The target is an archaeal HTH HARE-type domain-containing protein.

Target sequence, possibly a single domain: MTTMPLRGSAFERIRDVVTEHGTGEPLTAREILCLLDESDAHEEFESTHEIATVLGRRAQAGDVTVIRSSPYRYEL

Starting antibody Fv, with each chain numbered sequentially: VH: QVQLQESGPGLVKPSQTLSLTCSFSGFSLSTPSNTVGWIRQPSGKGLEWLAHIWSDGNTYYNPSLKSRLTISKDTSKNQVSLKITSVTAADTAVYFCAHSRINMIIYKYWGQGTLVTVSS VL: DIQMTQSTSSLSASVGDRVTITCRASQSIDRALNWYQQKPGKAVKLLIYYARFLKSGVPSRFSGSGSGTDYTLTISSLQQEDFATYFCQQSYTNTATFGQGTKLEIK

The two are predicted to dock like this:
Amino acid sequence: MTTMPLRGSAFERIRDVVTEHGTGEPLTAREILCLLDESDAHEEFESTHEIATVLGRRAQAGDVTVIRSSPYRYEL
Amino acid sequence: QVQLQESGPGLVKPSQTLSLTCSFSGFSLSTPSNTVGWIRQPSGKGLEWLAHIWSDGNTYYNPSLKSRLTISKDTSKNQVSLKITSVTAADTAVYFCAHSRINMIIYKYWGQGTLVTVSS
Amino acid sequence: DIQMTQSTSSLSASVGDRVTITCRASQSIDRALNWYQQKPGKAVKLLIYYARFLKSGVPSRFSGSGSGTDYTLTISSLQQEDFATYFCQQSYTNTATFGQGTKLEIK
């Protein structure tokens, strides 16, 4: 299973929500989950692990900056 | 789109069991990570959390009241119920139900509240 | 069990004032702190979640801050409709403990 339909909407939903409702500072996966829940964009994101997985993959592609604090913070 | 409404007896005599029902729409307890909680407010006083129940059936209670409280759900009817046994005048309050999602209790949607008076 | 303390039970202010309401947790709650508004005889409204995020539709004059045990709600320029009681509530544990409330009254 090396290829799947691109879920561009998953990353793009996170980015859109963070851009519209975030504070402009790097956010933890927990903070992003709270923002998604408020925006009714939560239906495919029930855990911080799912968010970290999506953002970690996009960080490898250069689309997201990971700040390796404890916990990790993501700059989109 | 999420709405909750409380219903209750209005007046209950001391020592009886108080039964409350929260009817809701716009979400389902068949969907994971949803919870409905009960909060009460005596006249002129603050909010006291009572209990909540999750979609998976897990329940949590205010420790100071746990022996008198029972929360339950009817997923097919979109209802959550609360029972409080052995009521006294101290149980006179407005009772609210409220909804939260995800593994955090952030009560985003509240009912309008229903007044219950415990009186002889 | 986590206790939430709002040390000020009542606060008087005038329209246009900057108002700060405080809330203290008995232990660190890692920003798992929400703020609610209630007007007399009305339903409770969420204002701020996770210490600092504004619920949709809440005016930008409301803001939240804090970490660890100490949290604040700030209203930058008080409006007539902001006179209400404000409650904090922790989400760190499975018991949703509320503070006692701070009533904001017109001076």
């Amino acid at each position: 299973m090396t290829t799947m339909p691109l879920r561009g909407s998953a990353f793009e939903r996170i980015r859109d929500v963070v851009t519209e409702h975030g504070t402009g500072e790097p956010l933890t996966a927990r903070e992003i989950l709270c923002l998604l829940d408020e925006s009714d964009a939560h239906e495919e994101f029930e855990s911080t692990h799912e968010i970290a997985t999506v953002l970690g993959r996009r960080a490898q592609a250069g689309d997201v900056t990971v700040i390796r604090s404890s916990p990790y913070r993501y700059e989109l | 789109q999420v709405q909750l409404q409380e219903s209750g007896p209005g007046l209950v005599k001391p020592s009886q069991t108080l039964s409350l029902t929260c009817s809701f729409s716009g979400f389902s307890l068949s969907t994971p990570s949803n919870t409905v909680g009960w909060i009460r407010q005596p006249s002129g006083k603050g909010l006291e959390w009572l209990a909540h129940i999750w979609s998976d059936g897990n329940t949590y209670y205010n420790p100071s009241l746990k022996s008198r409280l029972t929360i339950s759900k009817d997923t097919s009817k979109n209802q959550v119920s609360l029972k409080i046994t052995s009521v006294t005048a101290a149980d006179t309050a407005v009772y609210f139900c409220a909804h939260s999602r995800i593994n955090m209790i952030i009560y985003k949607y509240w009912g309008q509240g229903t007044l219950v008076t415990v009186s002889s | 069990d986590i206790q939430m303390t709002q040390s000020t039970s009542s606060l008087s202010a005038s329209v246009g004032d900057r108002v700060t309401i405080t809330c203290r947790a008995s232990q660190s709650i890692d920003r798992a702190l929400n703020w609610y508004q209630q007007k007399p005889g009305k339903a409770v409204k969420l204002l701020i979640y996770y210490a600092r995020f504004l619920k949709s539709g809440v005016p930008s004059r409301f803001s939240g801050s804090g970490s660890g045990t100490d949290y604040t709600l700030t209203i930058s320029s008080l409006q007539q409709e902001d006179f209400a009681t404000y409650f904090c509530q922790q989400s760190y544990t499975n018991t949703a403990t509320f503070g006692q409330g701070t009533k904001l009254e017109i001076k």

Every structure here, and every gain, loss or tie in binding, is computed rather than measured.

## Candidate 1: heavy N103Y

Should heavy N103Y bind the target less well than the starting design?

Result: No, predicted binding is about the same. Heavy Asn103, in CDR-H3, only grazes target Arg30, and the larger tyrosine merely brushes Arg30 and Glu46. The ring seems to find little to rest against. Heavy Lys108 gains a salt bridge with target Glu38, to no clear benefit, and the starting design stays.

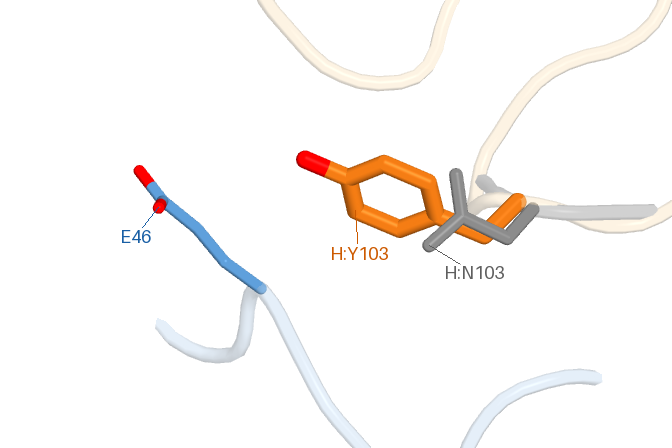
Heavy N103Y near target Glu46, with the old side chain in gray, the new one in orange and the target in blue. The close-ups each come from a single predicted structure, whose polar contacts are dashed; the text follows the consensus of the predictions, so the two can differ.

## Candidate 2: heavy I102V

What does heavy I102V do to binding?

Result: Predicted binding is essentially unchanged. Heavy Ile102, in CDR-H3, rests against Leu33, Cys34 and Asp37 on a target helix. Valine, one carbon smaller, lets go of Cys34 but keeps the rest, so that contact appears dispensable here. The change is not kept.

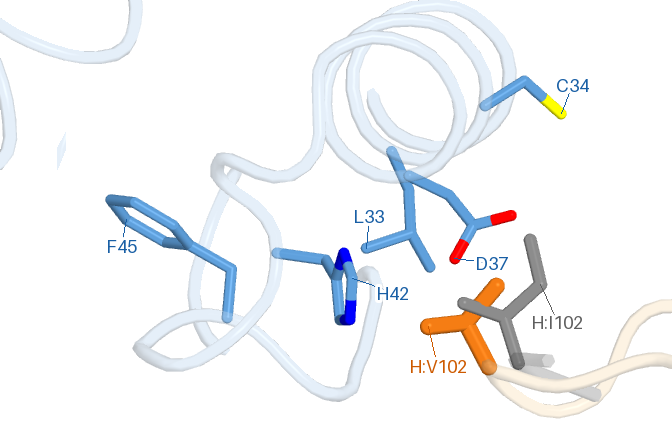
Heavy I102V with target Leu33, Cys34, Asp37, His42 and Phe45.

## Candidate 3: heavy R101N, light Y49L and R52E

Does combining heavy R101N with light Y49L and R52E help, hurt or make no difference?

Result: It is predicted to hurt, and is dropped. Originally, heavy Arg101 forms a salt bridge with target Asp37 and a hydrogen bond to His42. Light Tyr49, a framework residue, covers target Cys34, Leu35 and Glu38, while light Arg52 pairs with target Glu25 and Glu31. The variant cannot be placed reliably on the target. Lost charge pairing is a plausible cause, but no single change can be blamed.

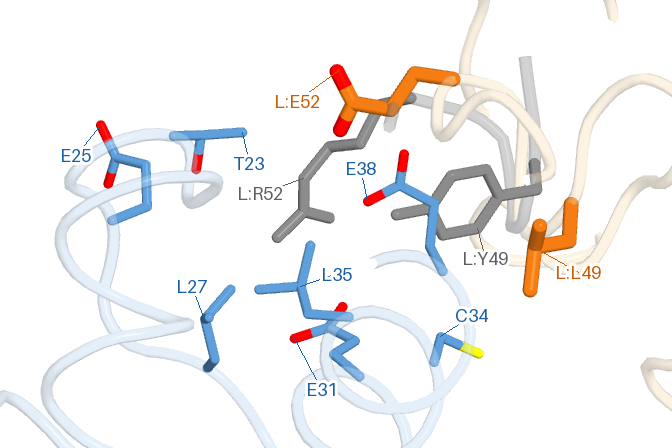
Light R52E and Y49L with target residues including Glu25, Glu31, Cys34, Leu35 and Glu38.

## Candidate 4: light R52S

Is light R52S a risk to binding?

Result: Yes, binding is predicted to worsen, so light Arg52 stays. This CDR-L2 arginine links Glu25, in a target loop, with Glu31 on the helix. Serine is short and uncharged, and although the variant's position on the target is uncertain, losing those salt bridges is the likely cost.

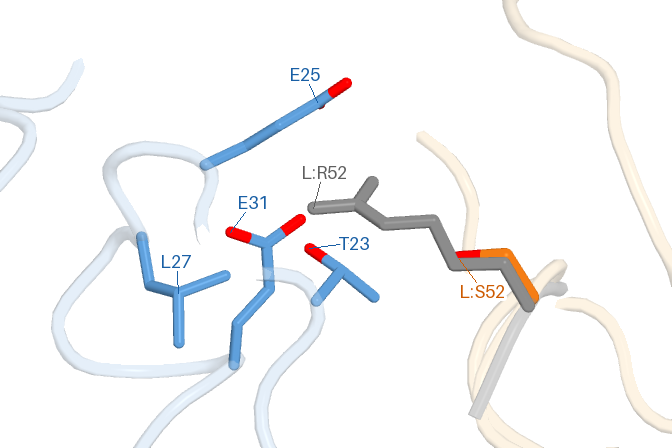
Light R52S with target Thr23, Glu25, Leu27 and Glu31.

## Candidate 5: heavy T31R and M104I, light K55R

Should we expect weaker binding from heavy T31R and M104I with light K55R?

Result: No, binding is predicted to improve, making this the best design so far. In CDR-H1, heavy Thr31 has no lasting contact, whereas arginine reaches a target loop, forming a salt bridge with Glu46 and a hydrogen bond to the Glu43 backbone. Heavy Ile104 keeps methionine's contact with target Arg30 but not Cys34. Light Arg55, like the lysine it replaces, only skims target Glu38.

Elsewhere, heavy Ser33, Asn103 and Lys108 gain contacts while light Phe53 loses some. The new arginine in CDR-H1 is a tempting explanation, but the credit belongs to the set.

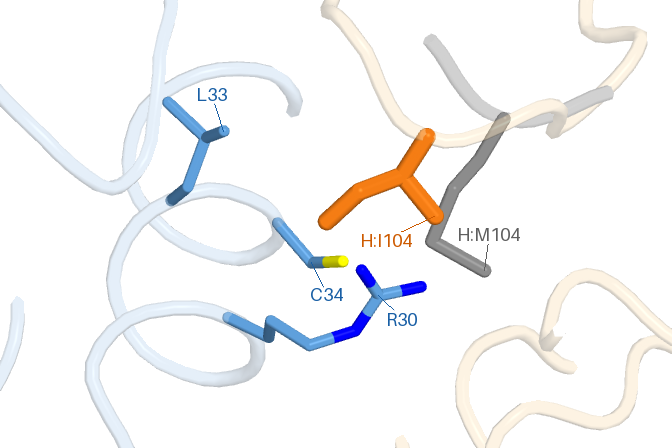
Heavy M104I with target Arg30, Leu33 and Cys34.

## Candidate 6: heavy N103S, light D30L and S56G

How does binding respond to heavy N103S with light D30L and S56G?

Result: It is predicted to hold about level, and the changes are left behind. Heavy Ser103 trades asparagine's packing against target Ser47 for hydrogen bonding to the Glu46 backbone. Light Leu30 gives up aspartate's salt bridge with target Arg73. Light Gly56 loses serine's side-chain hydrogen bond to target Glu38 but keeps the backbone one. The gains and losses may cancel.

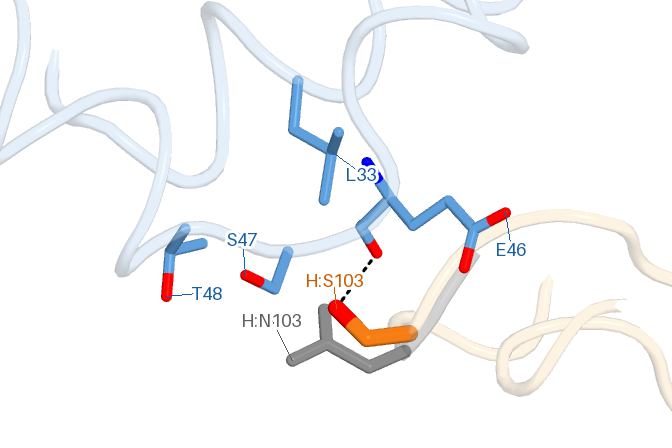
Heavy N103S with target Leu33, Glu46, Ser47 and Thr48.

## Candidate 7: light D30E, R55S and S56D

Are light D30E, R55S and S56D together helpful, harmful or neutral?

Result: Harmful, with a large predicted loss, so none is kept. Beforehand, light Asp30 pairs with target Arg73, while light Arg55 lies near target Glu38 and light Ser56 hydrogen-bonds to it. No dependable arrangement emerges for the variant. Removing a positive charge and adding a negative one beside Glu38 could cause repulsion, though the longer side chain at light 30 may also contribute.

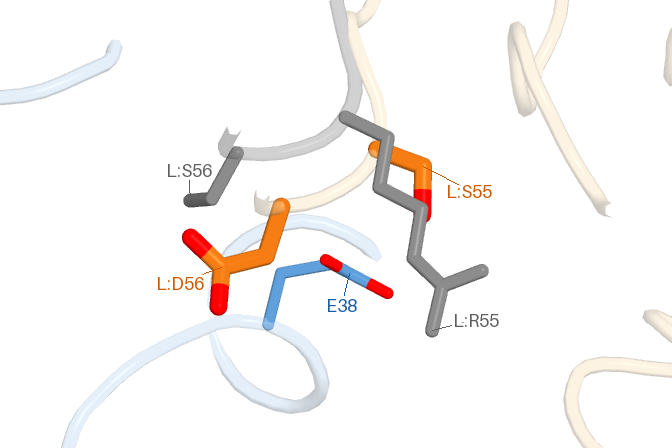
Light S56D and R55S with target Glu38.

## Candidate 8: heavy I104E

Is there reason to worry about heavy I104E?

Result: No, it seems to leave predicted binding alone. Heavy Ile104, in CDR-H3, leans on target Arg30. Glutamate does too, adding a salt bridge to it and a contact with Cys34. However, heavy Ser33 and Asn103 lose their hold on target Glu46 and Ser47. Those losses, or the cost of pulling a charge out of water, may offset the gain. Isoleucine stays.

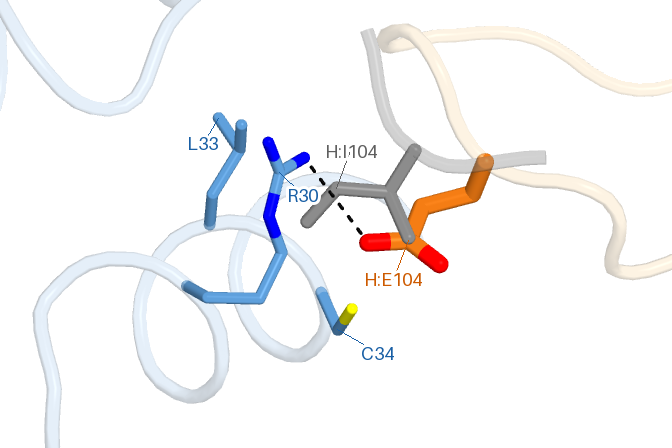
Heavy I104E with target Arg30, Leu33 and Cys34.

## Candidate 9: heavy S33A

Should heavy S33A bind less well than the best design so far?

Result: No, the prediction is about the same, and serine stays. Heavy Ser33, in CDR-H1, sits against target Glu46 and hydrogen-bonds to its backbone. Alanine lacks the hydroxyl and hardly reaches Glu46. Other contacts also slip, including heavy Arg31's bond to the target Glu43 backbone, suggesting that hydrogen bonds to this loop contribute little.

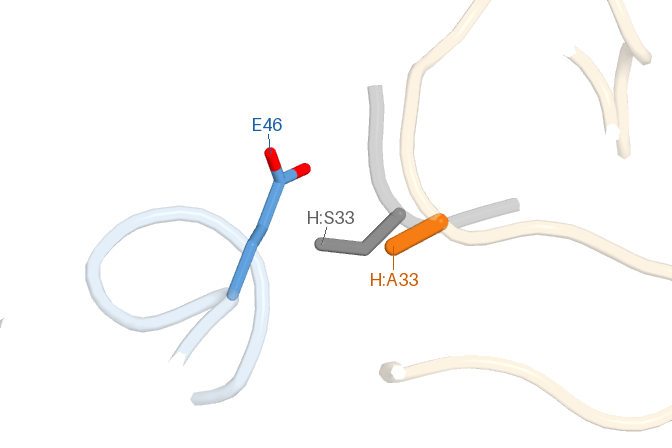
Heavy S33A with target Glu46.

## Candidate 10: heavy I102V

What effect does heavy I102V have when added to candidate 5?

Result: Predicted binding improves, giving a new best design so far. Valine again keeps target Leu33 and Asp37 and releases Cys34, but now its backbone hydrogen-bonds to target Arg30. Light Tyr49 and Phe53 gain packing against target Leu35 and Thr23, respectively, while the losses include light Tyr50's hydrogen bond to Arg30.

The same change is neutral in candidate 2, so its value appears to depend on its surroundings. Here, the smaller side chain may let CDR-H3 settle more comfortably against the helix.

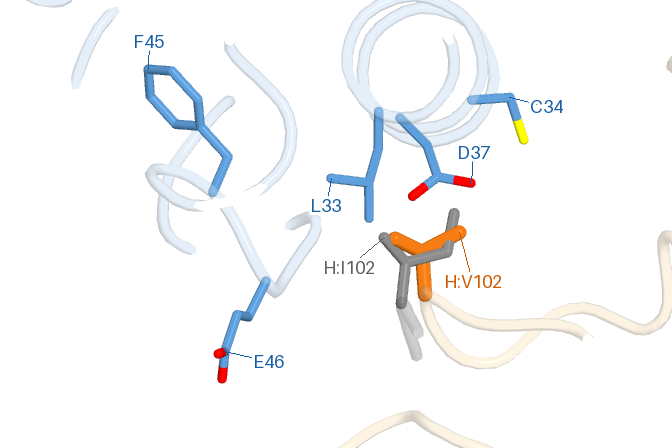
Heavy I102V with target Leu33, Cys34, Asp37, Phe45 and Glu46.

## Candidate 11: heavy T35G and I104Q, light Y50F

Do heavy T35G and I104Q with light Y50F help, hurt or do neither?

Result: They are predicted to help, and all are carried forward. Heavy Gln104 touches target Cys34, as isoleucine does in candidate 10, and its amide adds a hydrogen bond to Arg30. Light Phe50 preserves tyrosine's packing against target Arg30, Glu31 and Cys34, so the ring seems sufficient without its hydroxyl. Heavy 35 makes no stable contact as either threonine or glycine.

The backbone of light Ser91 also bonds to target Arg30, while that of heavy Val102 lets go, and heavy Arg31 loses its salt bridge with target Glu46. Which change drives the gain is unresolved.

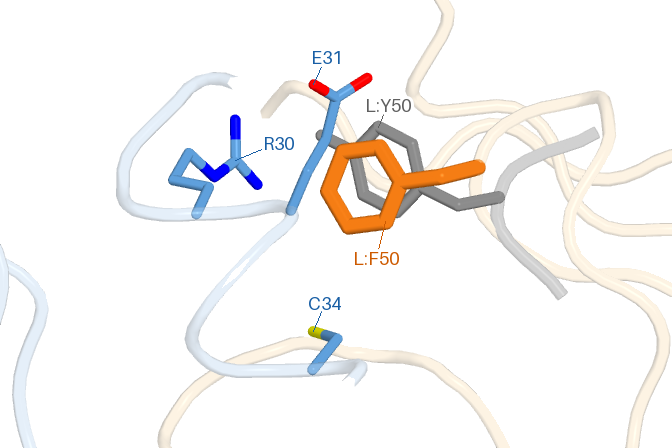
Light Y50F with target Arg30, Glu31 and Cys34.

## Candidate 12: heavy V102I and Q104F, light S91T

Could heavy V102I and Q104F with light S91T put binding at risk?

Result: Yes, predicted binding is far worse, and the set is discarded. Heavy Ile102 adds packing against target Cys34 and His42. Heavy Phe104 lies against target Arg30 and Cys34 but cannot supply glutamine's hydrogen bond. In CDR-L3, light Thr91 loses serine's backbone bond to Arg30. Extra bulk and lost polar partners around Arg30 may both matter, so more contact need not mean a better fit.

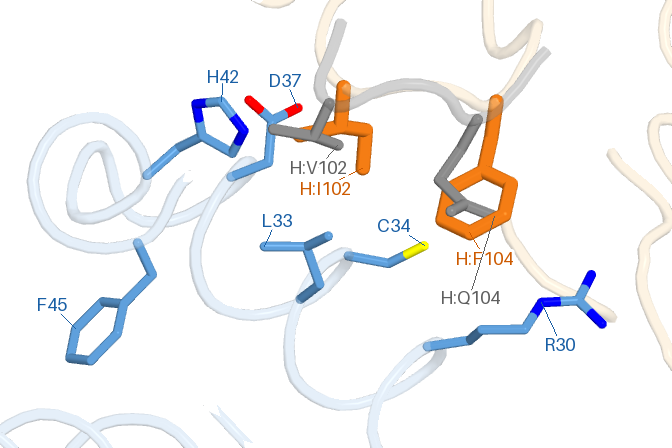
Heavy V102I and Q104F with target residues including Arg30, Leu33, Cys34, Asp37 and His42.

## Candidate 13: heavy R101Y

Would heavy R101Y be expected to weaken binding?

Result: Yes, by a large predicted margin, so arginine stays. Heavy Arg101, in CDR-H3, rests against target Asp37 and forms a salt bridge with it. Tyrosine keeps the packing and hydrogen-bonds to the target Phe45 backbone, but carries no charge. Neighboring contacts shift, with gains at target Glu46 and losses along the helix. Bonds to the loop seem a poor substitute for pairing with Asp37.

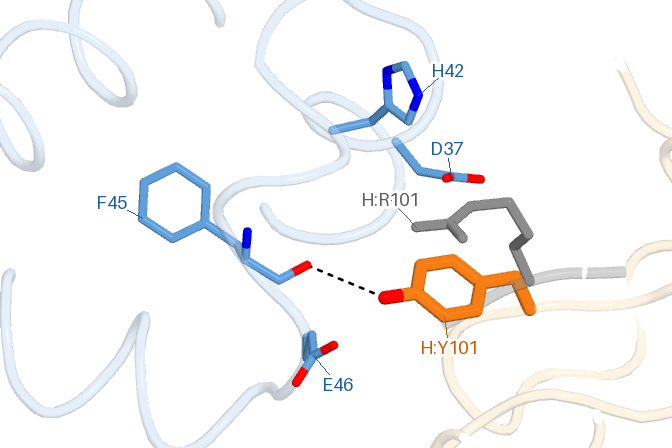
Heavy R101Y with target Asp37, His42, Phe45 and Glu46.

## Candidate 14: light R55K

How does light R55K affect binding?

Result: Predicted binding improves, and this becomes the best design so far. Light Arg55, in CDR-L2, scarcely meets target Glu38, whereas lysine settles against it and forms a salt bridge. Target Arg30 also gains contacts with heavy Val102 and Gln104 while losing light Ser91.

This restores the starting residue, which only grazes Glu38 in the starting design. Both side chains are positive, so the advantage probably comes from fit within the altered interface.

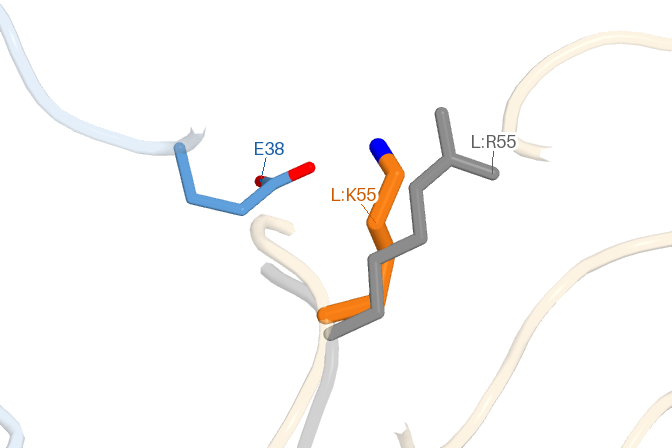
Light R55K with target Glu38.

## Candidate 15: heavy R101N

Is heavy R101N on its own a help, a hindrance or neutral?

Result: A predicted hindrance, so it is not kept. Asparagine still reaches target Asp37, but offers a hydrogen bond in place of arginine's salt bridge and packing. Together with the tyrosine variant, this suggests that heavy 101 needs a long, positively charged side chain.

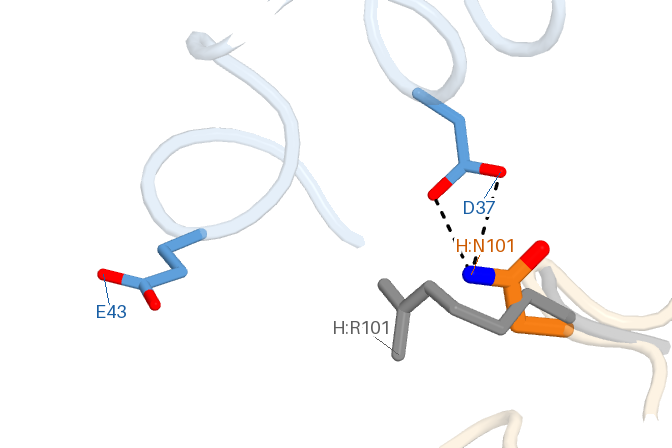
Heavy R101N with target Asp37 and Glu43.

## Candidate 16: light D30R

Should light D30R be a concern?

Result: Yes, binding is expected to weaken, and aspartate stays. Light Asp30, in CDR-L1, pairs with Arg73 on a target strand. Arginine instead hydrogen-bonds to the target Ser70 backbone, and light Tyr49 loses touch with target Leu35. Candidate 6 gives up the same salt bridge without a net cost, albeit alongside other changes, so bringing a positive charge near Arg73 may be the greater problem.

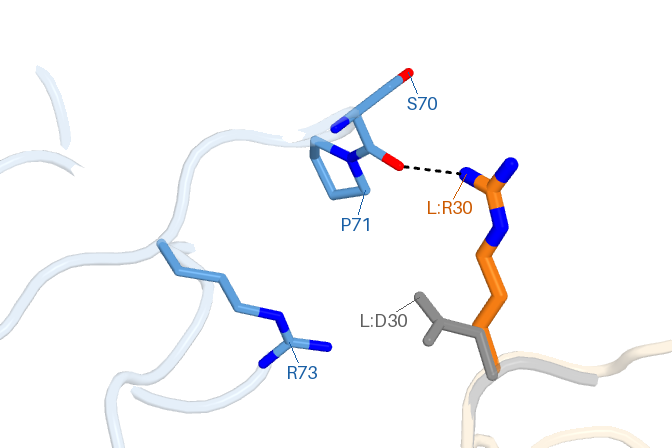
Light D30R with target Ser70, Pro71 and Arg73.

## Candidate 17: heavy V102I and Q104M, light R52A

Should heavy V102I and Q104M with light R52A bind less well than the best design so far?

Result: Yes, predicted binding is much weaker, and the changes are dropped. Heavy Ile102 regains target Cys34 but loses valine's backbone bond to Arg30. Heavy Met104 keeps glutamine's packing without its hydrogen bond to Arg30. Light Ala52 abandons target Glu25 and Glu31.

Nearby, light Arg31 switches from target Glu25 to Glu31 and comes close to the like-charged Arg73, which loses its pairing with light Asp30. Candidate 4 makes the missing light Arg52 a likely contributor, though its share is unknown.

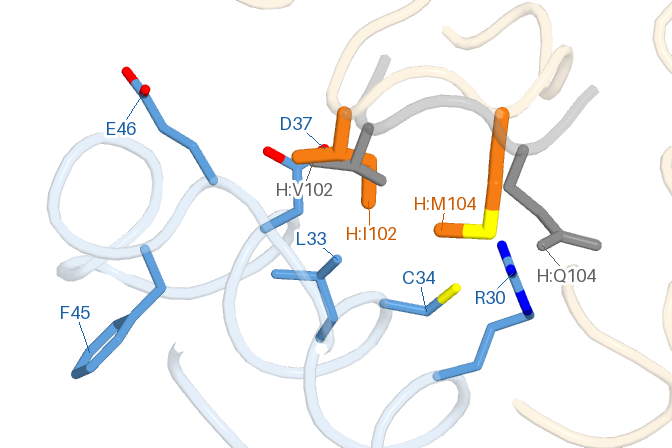
Heavy V102I and Q104M with target residues including Arg30, Leu33, Cys34 and Asp37.

## The best design overall

Candidate 14 comes out on top, with far better predicted binding than the start and a moderately confident modelled interface. It differs from the start by heavy T31R, T35G, I102V and M104Q, and light Y50F.

Its sequence: VH: QVQLQESGPGLVKPSQTLSLTCSFSGFSLSRPSNGVGWIRQPSGKGLEWLAHIWSDGNTYYNPSLKSRLTISKDTSKNQVSLKITSVTAADTAVYFCAHSRVNQIIYKYWGQGTLVTVSS VL: DIQMTQSTSSLSASVGDRVTITCRASQSIDRALNWYQQKPGKAVKLLIYFARFLKSGVPSRFSGSGSGTDYTLTISSLQQEDFATYFCQQSYTNTATFGQGTKLEIK

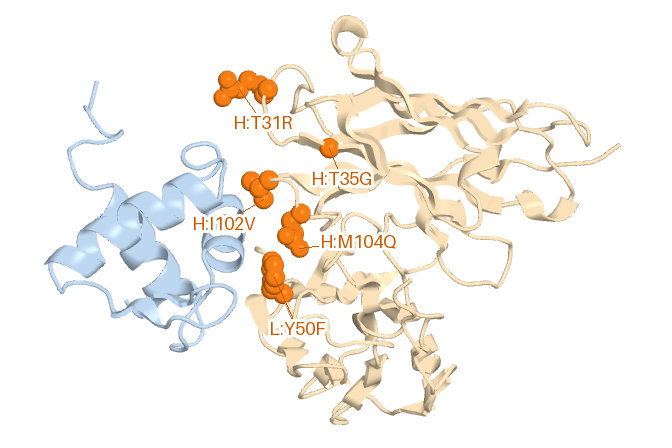
The final complex, with the target in pale blue, the binder in pale orange and the side chains that differ from the start as orange spheres.

## What this target wants from a binder

The predictions favor positive side chains facing the acidic residues on and beside the target helix. The clearest cases are heavy Arg101 opposite target Asp37 and light Arg52 opposite target Glu25 and Glu31. Heavy Lys108 and light Lys55 extend the pattern to target Glu38, with lysine preferred over arginine at light 55 in the final setting.

Between these charges, the aromatic rings of light Tyr49, Phe50 and Phe53 cover the helix around target Glu31, Cys34 and Leu35. A compact valine is favored at heavy 102, depending on its neighbors. Glutamine at heavy 104 offers target Arg30 both packing and a hydrogen bond, though it is never tested alone. Heavy 33 and 103 appear more forgiving.

The predictions argue against removing the arginine at heavy 101 or light 52, and against placing one at light 30, near target Arg73. Combined changes also suggest, less firmly, avoiding negative charge beside target Glu38 and bulky nonpolar replacements that cost target Arg30 its hydrogen bonds.